Interviewer: The target is a bacterial MaoC-like acyl dehydratase.

Target sequence: MSKIEYDKMEVGQELPPLKTEVITHANLVRYAGASGDFNPIHNDPDFARKTGLDGTIAHGMYVMAQLGRLCTSWADQKQIKEFGVTFKNMTKPGQKLTCTGKVKRKKEENGEKLITVAVEATDDSGEVKCSGEMVVVA

Starting minibinder: DDDANRVKFIFEDHGDGTASLRIIFPPGGSGAKIKKLLLAMAKPDDDEEARRIIDEALADPDDEDVKELRHYTRALSPF

Predicted complex (target, then binder):
């Protein structure tokens, strides 16, 4: 069943935000196991510093997945046609993300009612980690 | 197995320290496994259903959808 009523959505309408828990080293260890990404920049601070970082960082896809939580909090996952982001700044363990969305456009195309939502994940300092769009079929 | 029912990943390294990934899901329920796995990996550590979904994916490392997700996870590792 659709959570979304196309005719009731307005361009500029904001989604309810999602604030993550603090991102932990344990979160990243679990994600490494699930994803198969064992790059030491996520688990070994000394290694990360040798590559020019000031400590470990979260996996980019892990941060994108937090925006995925926002998307499915608003839309049924079956309705999601596209999800895309640009990765702008690295995320560190110890940070929290605020995930926000705003309806960017509505379009009817080939018998489908499409809603594009601009989405963004920011930390508590206001730094954008990733931003992009979700496209849903209403 | 590489037909129109498969999830498409569009990755771009911009060369300036940023990158983009766009995921296109085929109509209907196609790609449900990739969506479920992505969402499960984002859940709190104590979510039992998320753990089950991850464990099922790990039990079948040759699944083409899981392999493709892992490929792009590695590509995005430093971003």
């Amino acid at each position: 069943m659709s959570k979304i009523e196309y005719d009731k959505m307005e361009v500029g309408q904001e989604l309810p935000p999602l604030k993550t828990e603090v991102i932990t080293h344990a979160n990243l260890v679990r994600y490494a196991g699930a994803s198969g990404d064992f790059n030491p920049i996520h688990n070994d601070p000394d290694f990360a510093r040798k590559t020019g970082l000031d400590g470990t960082i979260a996996h980019g896809m892990y941060v994108m997945a937090q925006l995925g939580r926002l998307c499915t909090s608003w839309a049924d996952q079956k309705q999601i046609k596209e999800f895309g982001v640009t990765f702008k700044n690295m995320t560190k363990p110890g940070q929290k993300l605020t995930c926000t969305g705003k309806v960017k456009r509505k379009k009817e195309e080939n018998g489908e009612k499409l809603i594009t939502v601009a989405v963004e994940a920011t930390d508590d300092s206001g730094e954008v980690k990733c931003s992009g769009e979700m496209v849903v079929v209403a | 197995d590489d037909d129109a029912n498969r999830v498409k990943f569009i990755f771009e390294d911009h060369g300036d320290g940023t990158a983009s990934l766009r995921i296109i899901f085929p109509p209907g329920g196609s790609g449900a496994k990739i969506k479920k796995l992505l969402l499960a990996m984002a859940k709190p550590d104590d979510d039992e259903e998320a753990r089950r979904i991850i464990d099922e994916a790990l039990a079948d490392p040759d699944d083409e959808d899981v392999k493709e997700l892992r490929h792009y996870t590695r590509a995005l590792s430093p971003f």

Designer: All structures and binding effects here are computed estimates, untested by experiment.

Interviewer: What does Ala19→Leu/Leu39→Tyr do? Binder Ala19 makes a backbone hydrogen bond from the second strand to the target's Phe87, and Leu39, in the first helix, rests against target Gly68 and Thr72.

Designer: Predicted binding is weaker. Leu19 keeps the backbone bond and Tyr39 adds contact with target Gln77, but binder Ser20 loses its hydrogen bond to target Thr86. The larger side chains may shift the fit, though neither can be blamed individually.

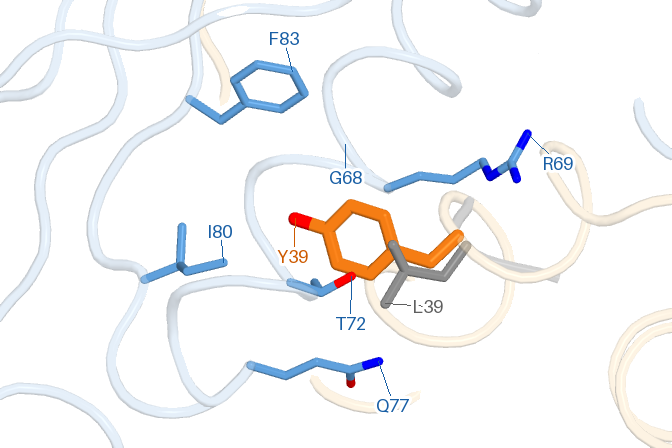
Leu39→Tyr near target Gly68, Thr72 and Gln77, with the old side chain gray, the new one orange and target residues blue. In every panel, a dashed line is a polar contact in that particular model; only those that persist from model to model count as bonds in the text.

Interviewer: And Asp45→Ser? This binder loop residue forms a salt bridge with the target's Arg30.

Designer: Predicted affinity is essentially unchanged. Serine hydrogen-bonds to target Asn27 instead, and the backbone of binder Pro44 bonds to Arg30. These may compensate for the salt bridge.

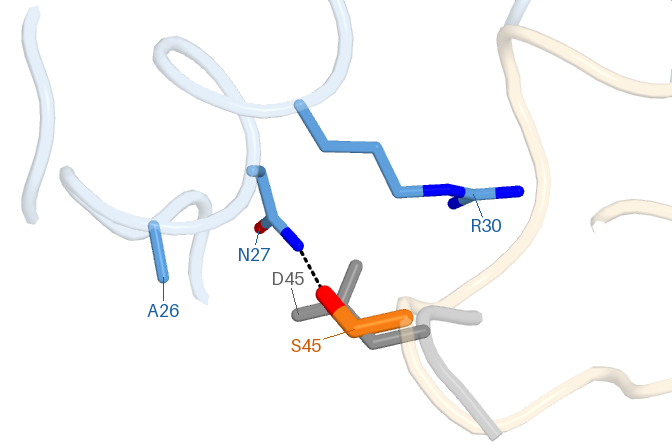
Asp45→Ser with target Ala26, Asn27 and Arg30.

Interviewer: What about Ala42→Leu/Arg51→Tyr? The binder's Ala42, in the first helix, meets target Ala65 and Arg69, while Arg51, in the second, has no lasting contact.

Designer: The variant comes out level with the parent. Leu42 reaches target Met64, Ala65 and Phe83, and Tyr51 lies against Arg30 and Ala34. However, binder Leu21 and Leu38 lose contact with target Met61, so the bulk seems to trade one set of contacts for another.

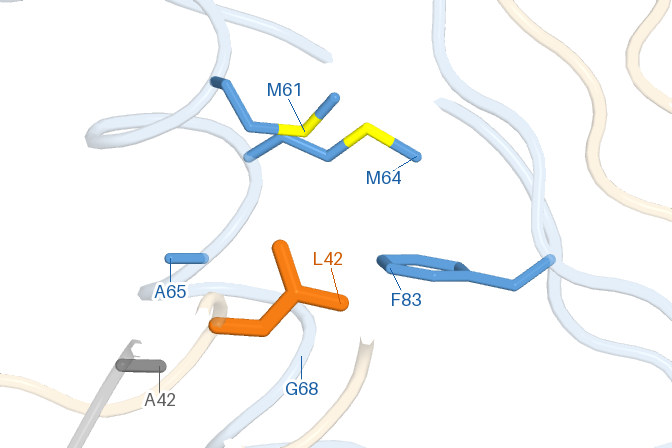
Ala42→Leu near target Met64, Ala65 and Phe83, with the old binder laid onto the new pose.

Interviewer: How does Pro44→Asp fare? This binder loop proline only grazes the target's Glu21.

Designer: It is favored by the calculation and becomes the parent. Asp44 sits lightly against target Asn27 and Arg30, and binder Leu76 gains a backbone hydrogen bond to target Gly60. A more flexible loop with a negative charge near Arg30 may help, although the direct contacts are slight.

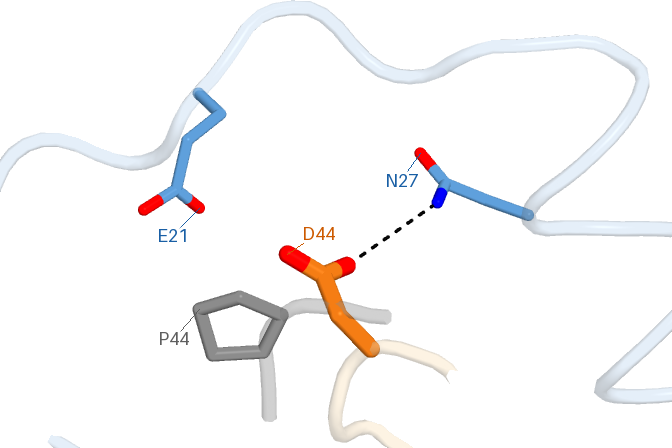
Pro44→Asp with target Glu21 and Asn27.

Interviewer: Take Ser20→Ala/Leu76→Tyr. The binder's strand residue Ser20 hydrogen-bonds to target Thr86. Leu76, in the third helix, has that Gly60 bond and nestles against target Met61 and Phe87.

Designer: This one falls behind in the prediction. Alanine lacks the hydroxyl that bonded to Thr86, and Tyr76 loses the leucine's contacts, perhaps because its ring does not fit. Either loss could be responsible.

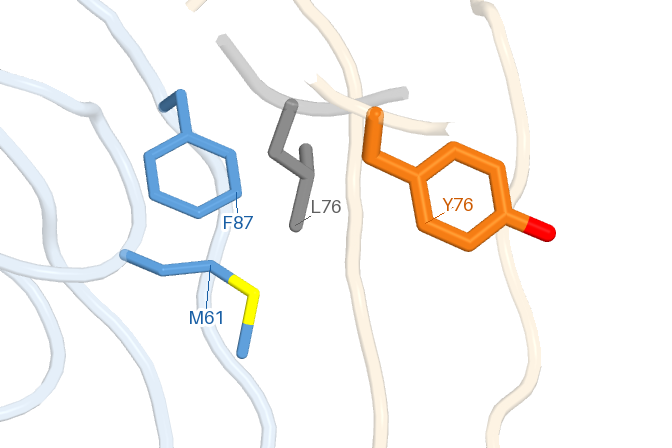
Leu76→Tyr with target Met61 and Phe87.

Interviewer: What happens with Leu39→Glu? In the current parent, the leucine touches target Gly68, Arg69 and Thr72.

Designer: Predicted binding hardly moves, and the parent stays. Glutamate merely brushes Thr72, which suggests that the leucine's hydrophobic contact is dispensable.

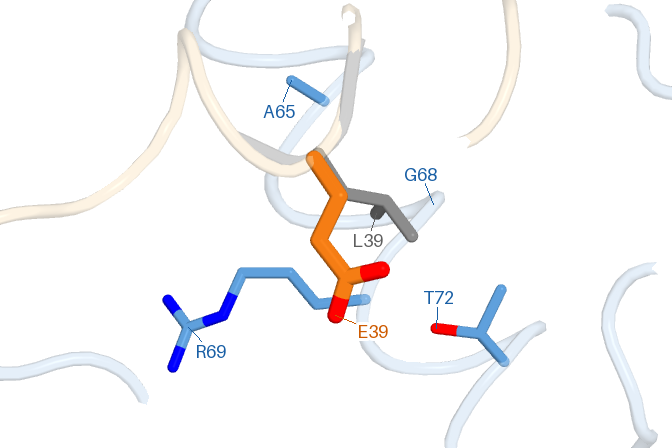
Leu39→Glu with target Ala65, Gly68, Arg69 and Thr72.

Interviewer: And Arg22→Glu/Lys36→Pro? Binder Arg22, on the strand, forms a salt bridge with target Glu82 and touches Gly84. Lys36, in the first helix, skims target Gln77.

Designer: The calculation disfavors the pair. Glu22 puts a negative charge beside Glu82, likely turning attraction into repulsion. Pro36 still skims Gln77, but proline lacks the backbone hydrogen a helix uses, so it could also contribute.

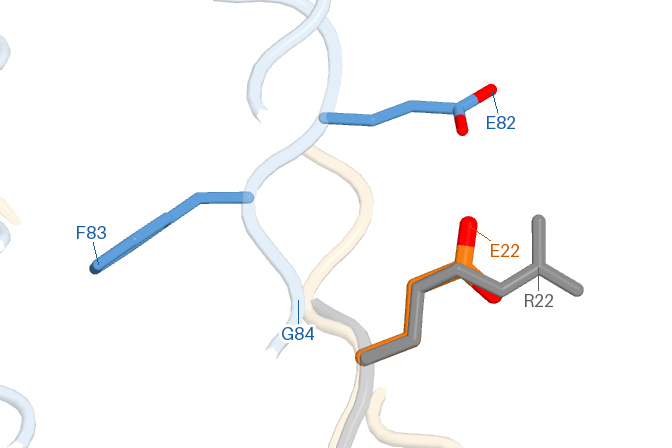
Arg22→Glu with target Glu82, Phe83 and Gly84.

Interviewer: What of Tyr72→Arg? This tyrosine in the binder's third helix has only marginal contact with target Met61.

Designer: Predicted affinity is lower. Arginine finds no stable partner, and binder Leu76 loses its contacts with target Gly60 and Phe87. The aromatic ring may help position the helix.

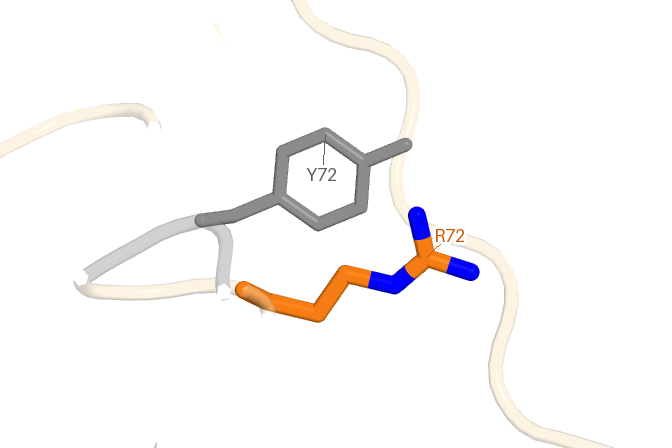
Tyr72→Arg, with no target residue close enough to be drawn.

Interviewer: In the same helix, Ser77→Asn? The serine hydrogen-bonds to the target's Asp37 and His42.

Designer: The variant comes out behind. Asparagine bonds to target Asn39 instead, and binder Leu76 loses its Gly60 bond. Serine's short hydroxyl side chain probably fits this polar site in a way the longer amide cannot.

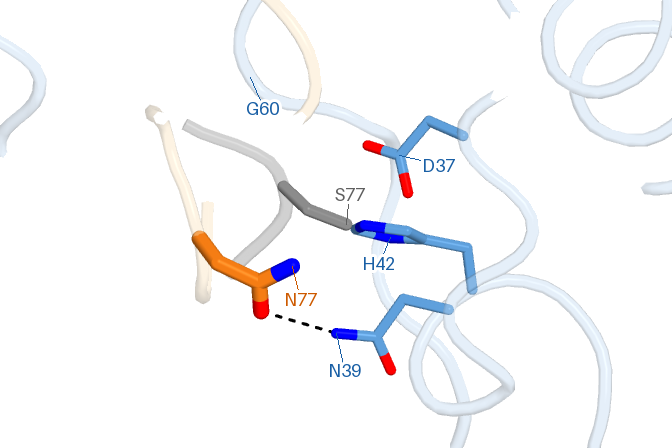
Ser77→Asn with target Asp37, Asn39, His42 and Gly60.

Interviewer: How about Phe25→Trp/Ala32→Glu? The binder's strand residue Phe25 lies against target Ile80, Lys81 and Glu82, with a backbone bond to Lys81. Ala32, in the first helix, grazes target Gln77.

Designer: The calculation shows no clear preference. Trp25 keeps the backbone bond and touches Ile80, Glu82 and Phe83, while Glu32 only brushes Gln77 and Lys78. There appears to be room for a larger ring, without evident benefit.

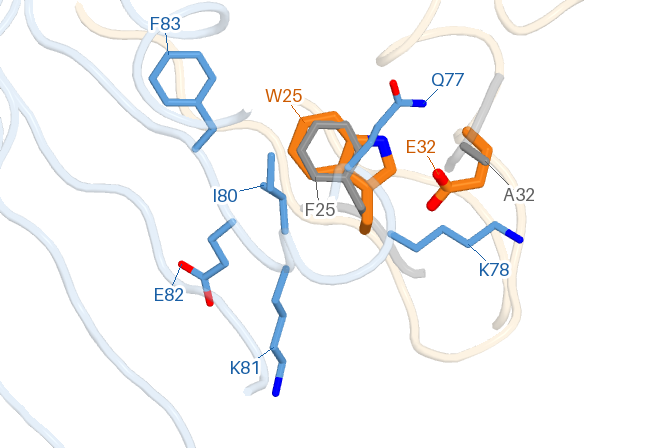
Phe25→Trp/Ala32→Glu with target Gln77, Lys78 and Ile80 through Phe83.

Interviewer: What does Leu39→Glu/Thr73→Val give? Binder Leu39 still meets target Gly68, Arg69 and Thr72, and Thr73, in the third helix, touches target Met61.

Designer: Predicted binding is stronger, and both changes are carried forward. Glu39 hydrogen-bonds to target Gln77, and Val73 contacts Asp37 and Met61. Binder Asp44 gains a bond to target Tyr62, while Asp45 loses its salt bridge. Since Leu39→Glu alone was neutral, the gain probably comes from valine or the combination. Replacing a hydroxyl with a methyl plausibly suits the nonpolar methionine.

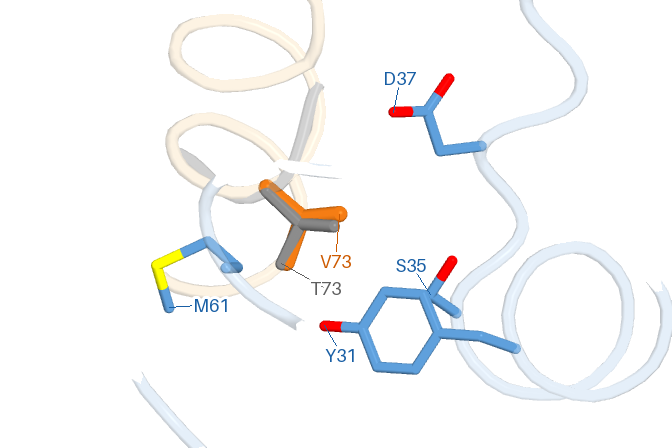
Thr73→Val with target Tyr31, Ser35, Asp37 and Met61.

Interviewer: And Glu64→Val? This residue of the binder's third helix has no persistent contact with the target.

Designer: Predicted affinity is much lower. Valine makes no contact either, yet the bonds from binder Leu76 to target Gly60 and from the Ser77 side chain to target His42 disappear. Local contacts do not explain this. Valine's weaker helix preference might disturb the fold.

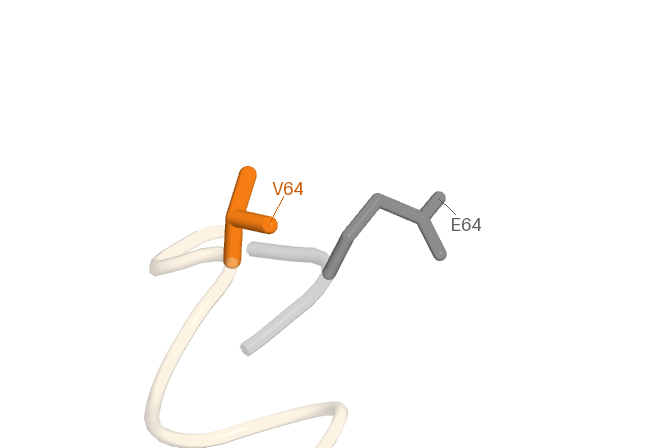
Glu64→Val, with no target residue close enough to be drawn.

Interviewer: What about Val73→Tyr/Leu76→Tyr? Binder Val73 touches target Asp37 and Met61, while Leu76 contacts Met61 and Phe87 and bonds to Gly60.

Designer: The pair is strongly disfavored by the calculation. Tyr73 reaches target Tyr31, Ser35 and Met61, but Tyr76 again loses its hold. Both variants containing Tyr76 fall behind, suggesting a poor fit, though that change never appears alone.

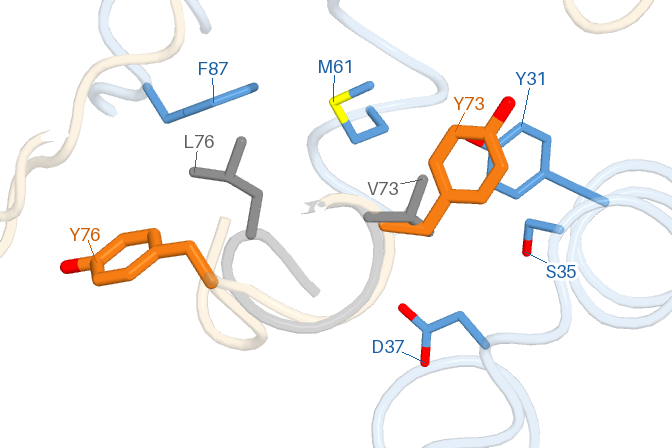
Val73→Tyr/Leu76→Tyr with target Tyr31, Ser35, Asp37, Met61 and Phe87.

Interviewer: How does Leu21→Ile fare? This binder strand residue sits against target Met61 and Met64, with a backbone bond to Val85.

Designer: It comes out ahead in the prediction and becomes the parent. Isoleucine keeps Met64 and the backbone bond but gives up Met61, which binder Leu69 now touches. Side chains that branch close to the backbone favor strands, so it may steady the pairing with the target.

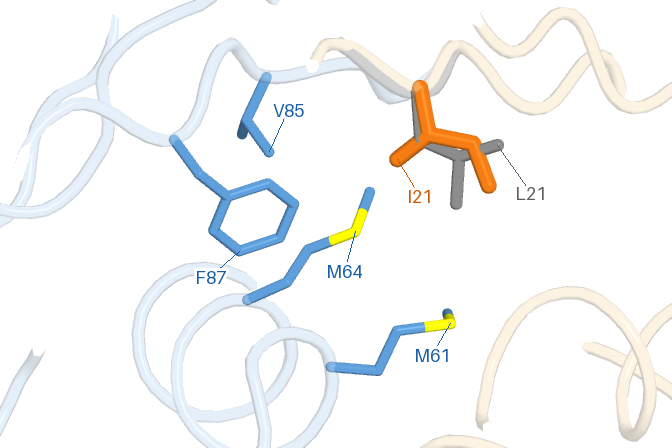
Leu21→Ile with target Met61, Met64, Val85 and Phe87.

Interviewer: Nearby, Ala19→Ser? The binder alanine's contact is its backbone bond to target Phe87.

Designer: Predicted binding is far weaker. That bond survives, and the contacts offer no clear explanation. The earlier variant with leucine here also fell behind, albeit with a second change, so the position may need something both small and nonpolar.

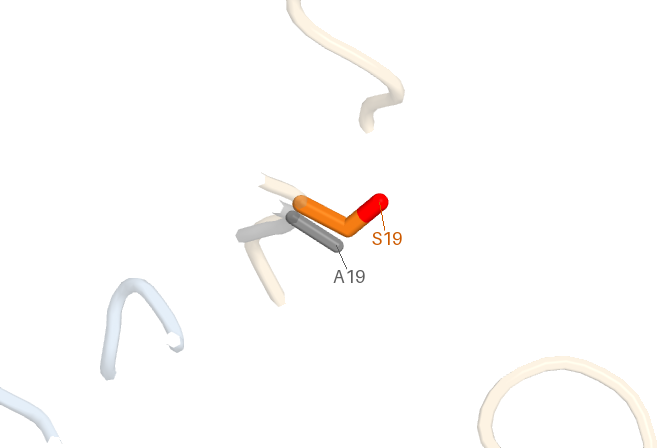
Ala19→Ser, with no target residue close enough to be drawn.

Interviewer: And Leu38→Asp? In the parent, this leucine in the binder's first helix only lightly meets target Met61 and Ala65.

Designer: The variant falls far behind in the prediction. Aspartate grazes target Tyr31 and Ala65, and binder Lys35 loses its bonds to the backbone of target Gln77 and Ile80. A charge in these largely nonpolar surroundings probably unsettles the helix.

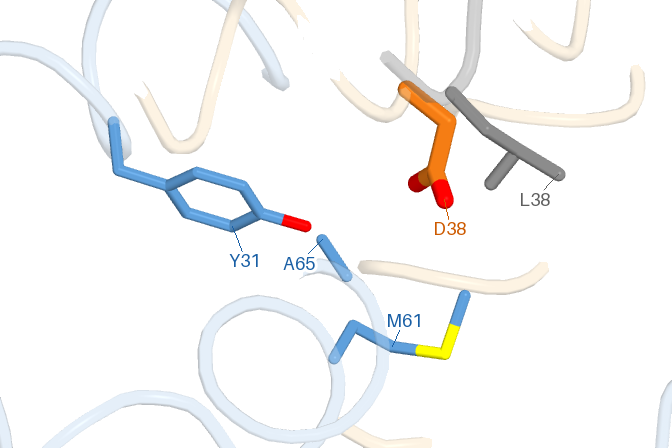
Leu38→Asp with target Tyr31, Met61 and Ala65.

Interviewer: What does Ala42→Gly do? The binder's alanine now rests against target Tyr31.

Designer: Predicted affinity drops sharply. Glycine loses that contact and only skims target Tyr62 and Gln66, although binder Asp45 regains its salt bridge. Leucine was tolerated here in a paired change, so the position seems to need a nonpolar side chain that supports the helix.

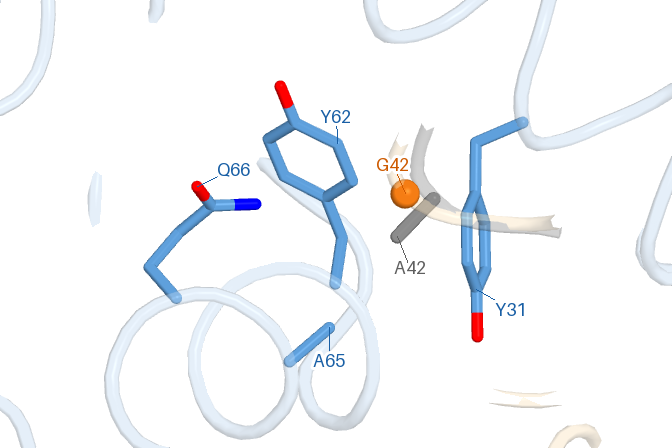
Ala42→Gly with target Tyr31, Tyr62, Ala65 and Gln66.

Interviewer: Which design is best overall?

Designer: The one carrying Leu21→Ile/Leu39→Glu/Pro44→Asp/Thr73→Val. Its predicted binding is much stronger than the starting design's, and its interface is modeled with confidence.

Final sequence: DDDANRVKFIFEDHGDGTASIRIIFPPGGSGAKIKKLLEAMAKDDDDEEARRIIDEALADPDDEDVKELRHYVRALSPF

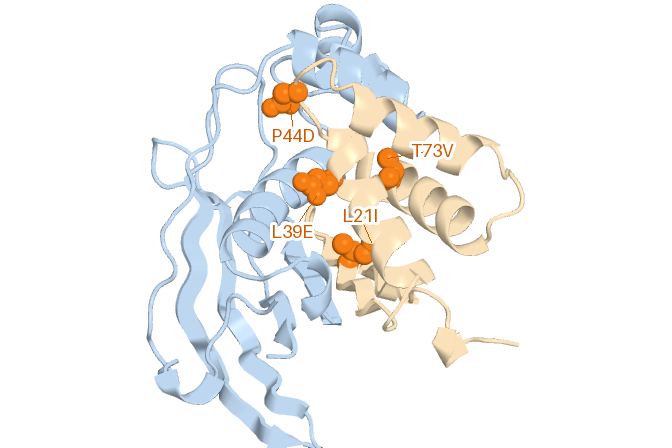
The final complex, with the target pale blue, the binder pale orange and side chains that differ from the start as orange spheres.

Interviewer: What does this target want from a binder?

Designer: The predictions favor a strand, binder residues 19 to 25, paired through its backbone with target Lys81 to Phe87. Along it, they favor alanine at 19, isoleucine at 21 and another at 23 against target Met64, and an aromatic ring at 25. Paired changes also suggest keeping Ser20 for target Thr86 and Arg22 for target Glu82.

In the binder's third helix, they favor compact hydrophobic residues, Val73 and Leu76, against target Met61, with Ser77 bonding to target Asp37 and His42. In the first helix, Lys35 bonds to the target backbone, 38 and 42 are best kept nonpolar, and 39 accepts glutamate. The following loop does better with aspartate than proline at 44.

The predictions argue against charge at binder position 38, glycine at 42, serine at 19, asparagine at 77 and, less certainly, tyrosine at 76 or an acid facing target Glu82. They also favor keeping binder Glu64 and Tyr72, even though these make little or no contact with the target.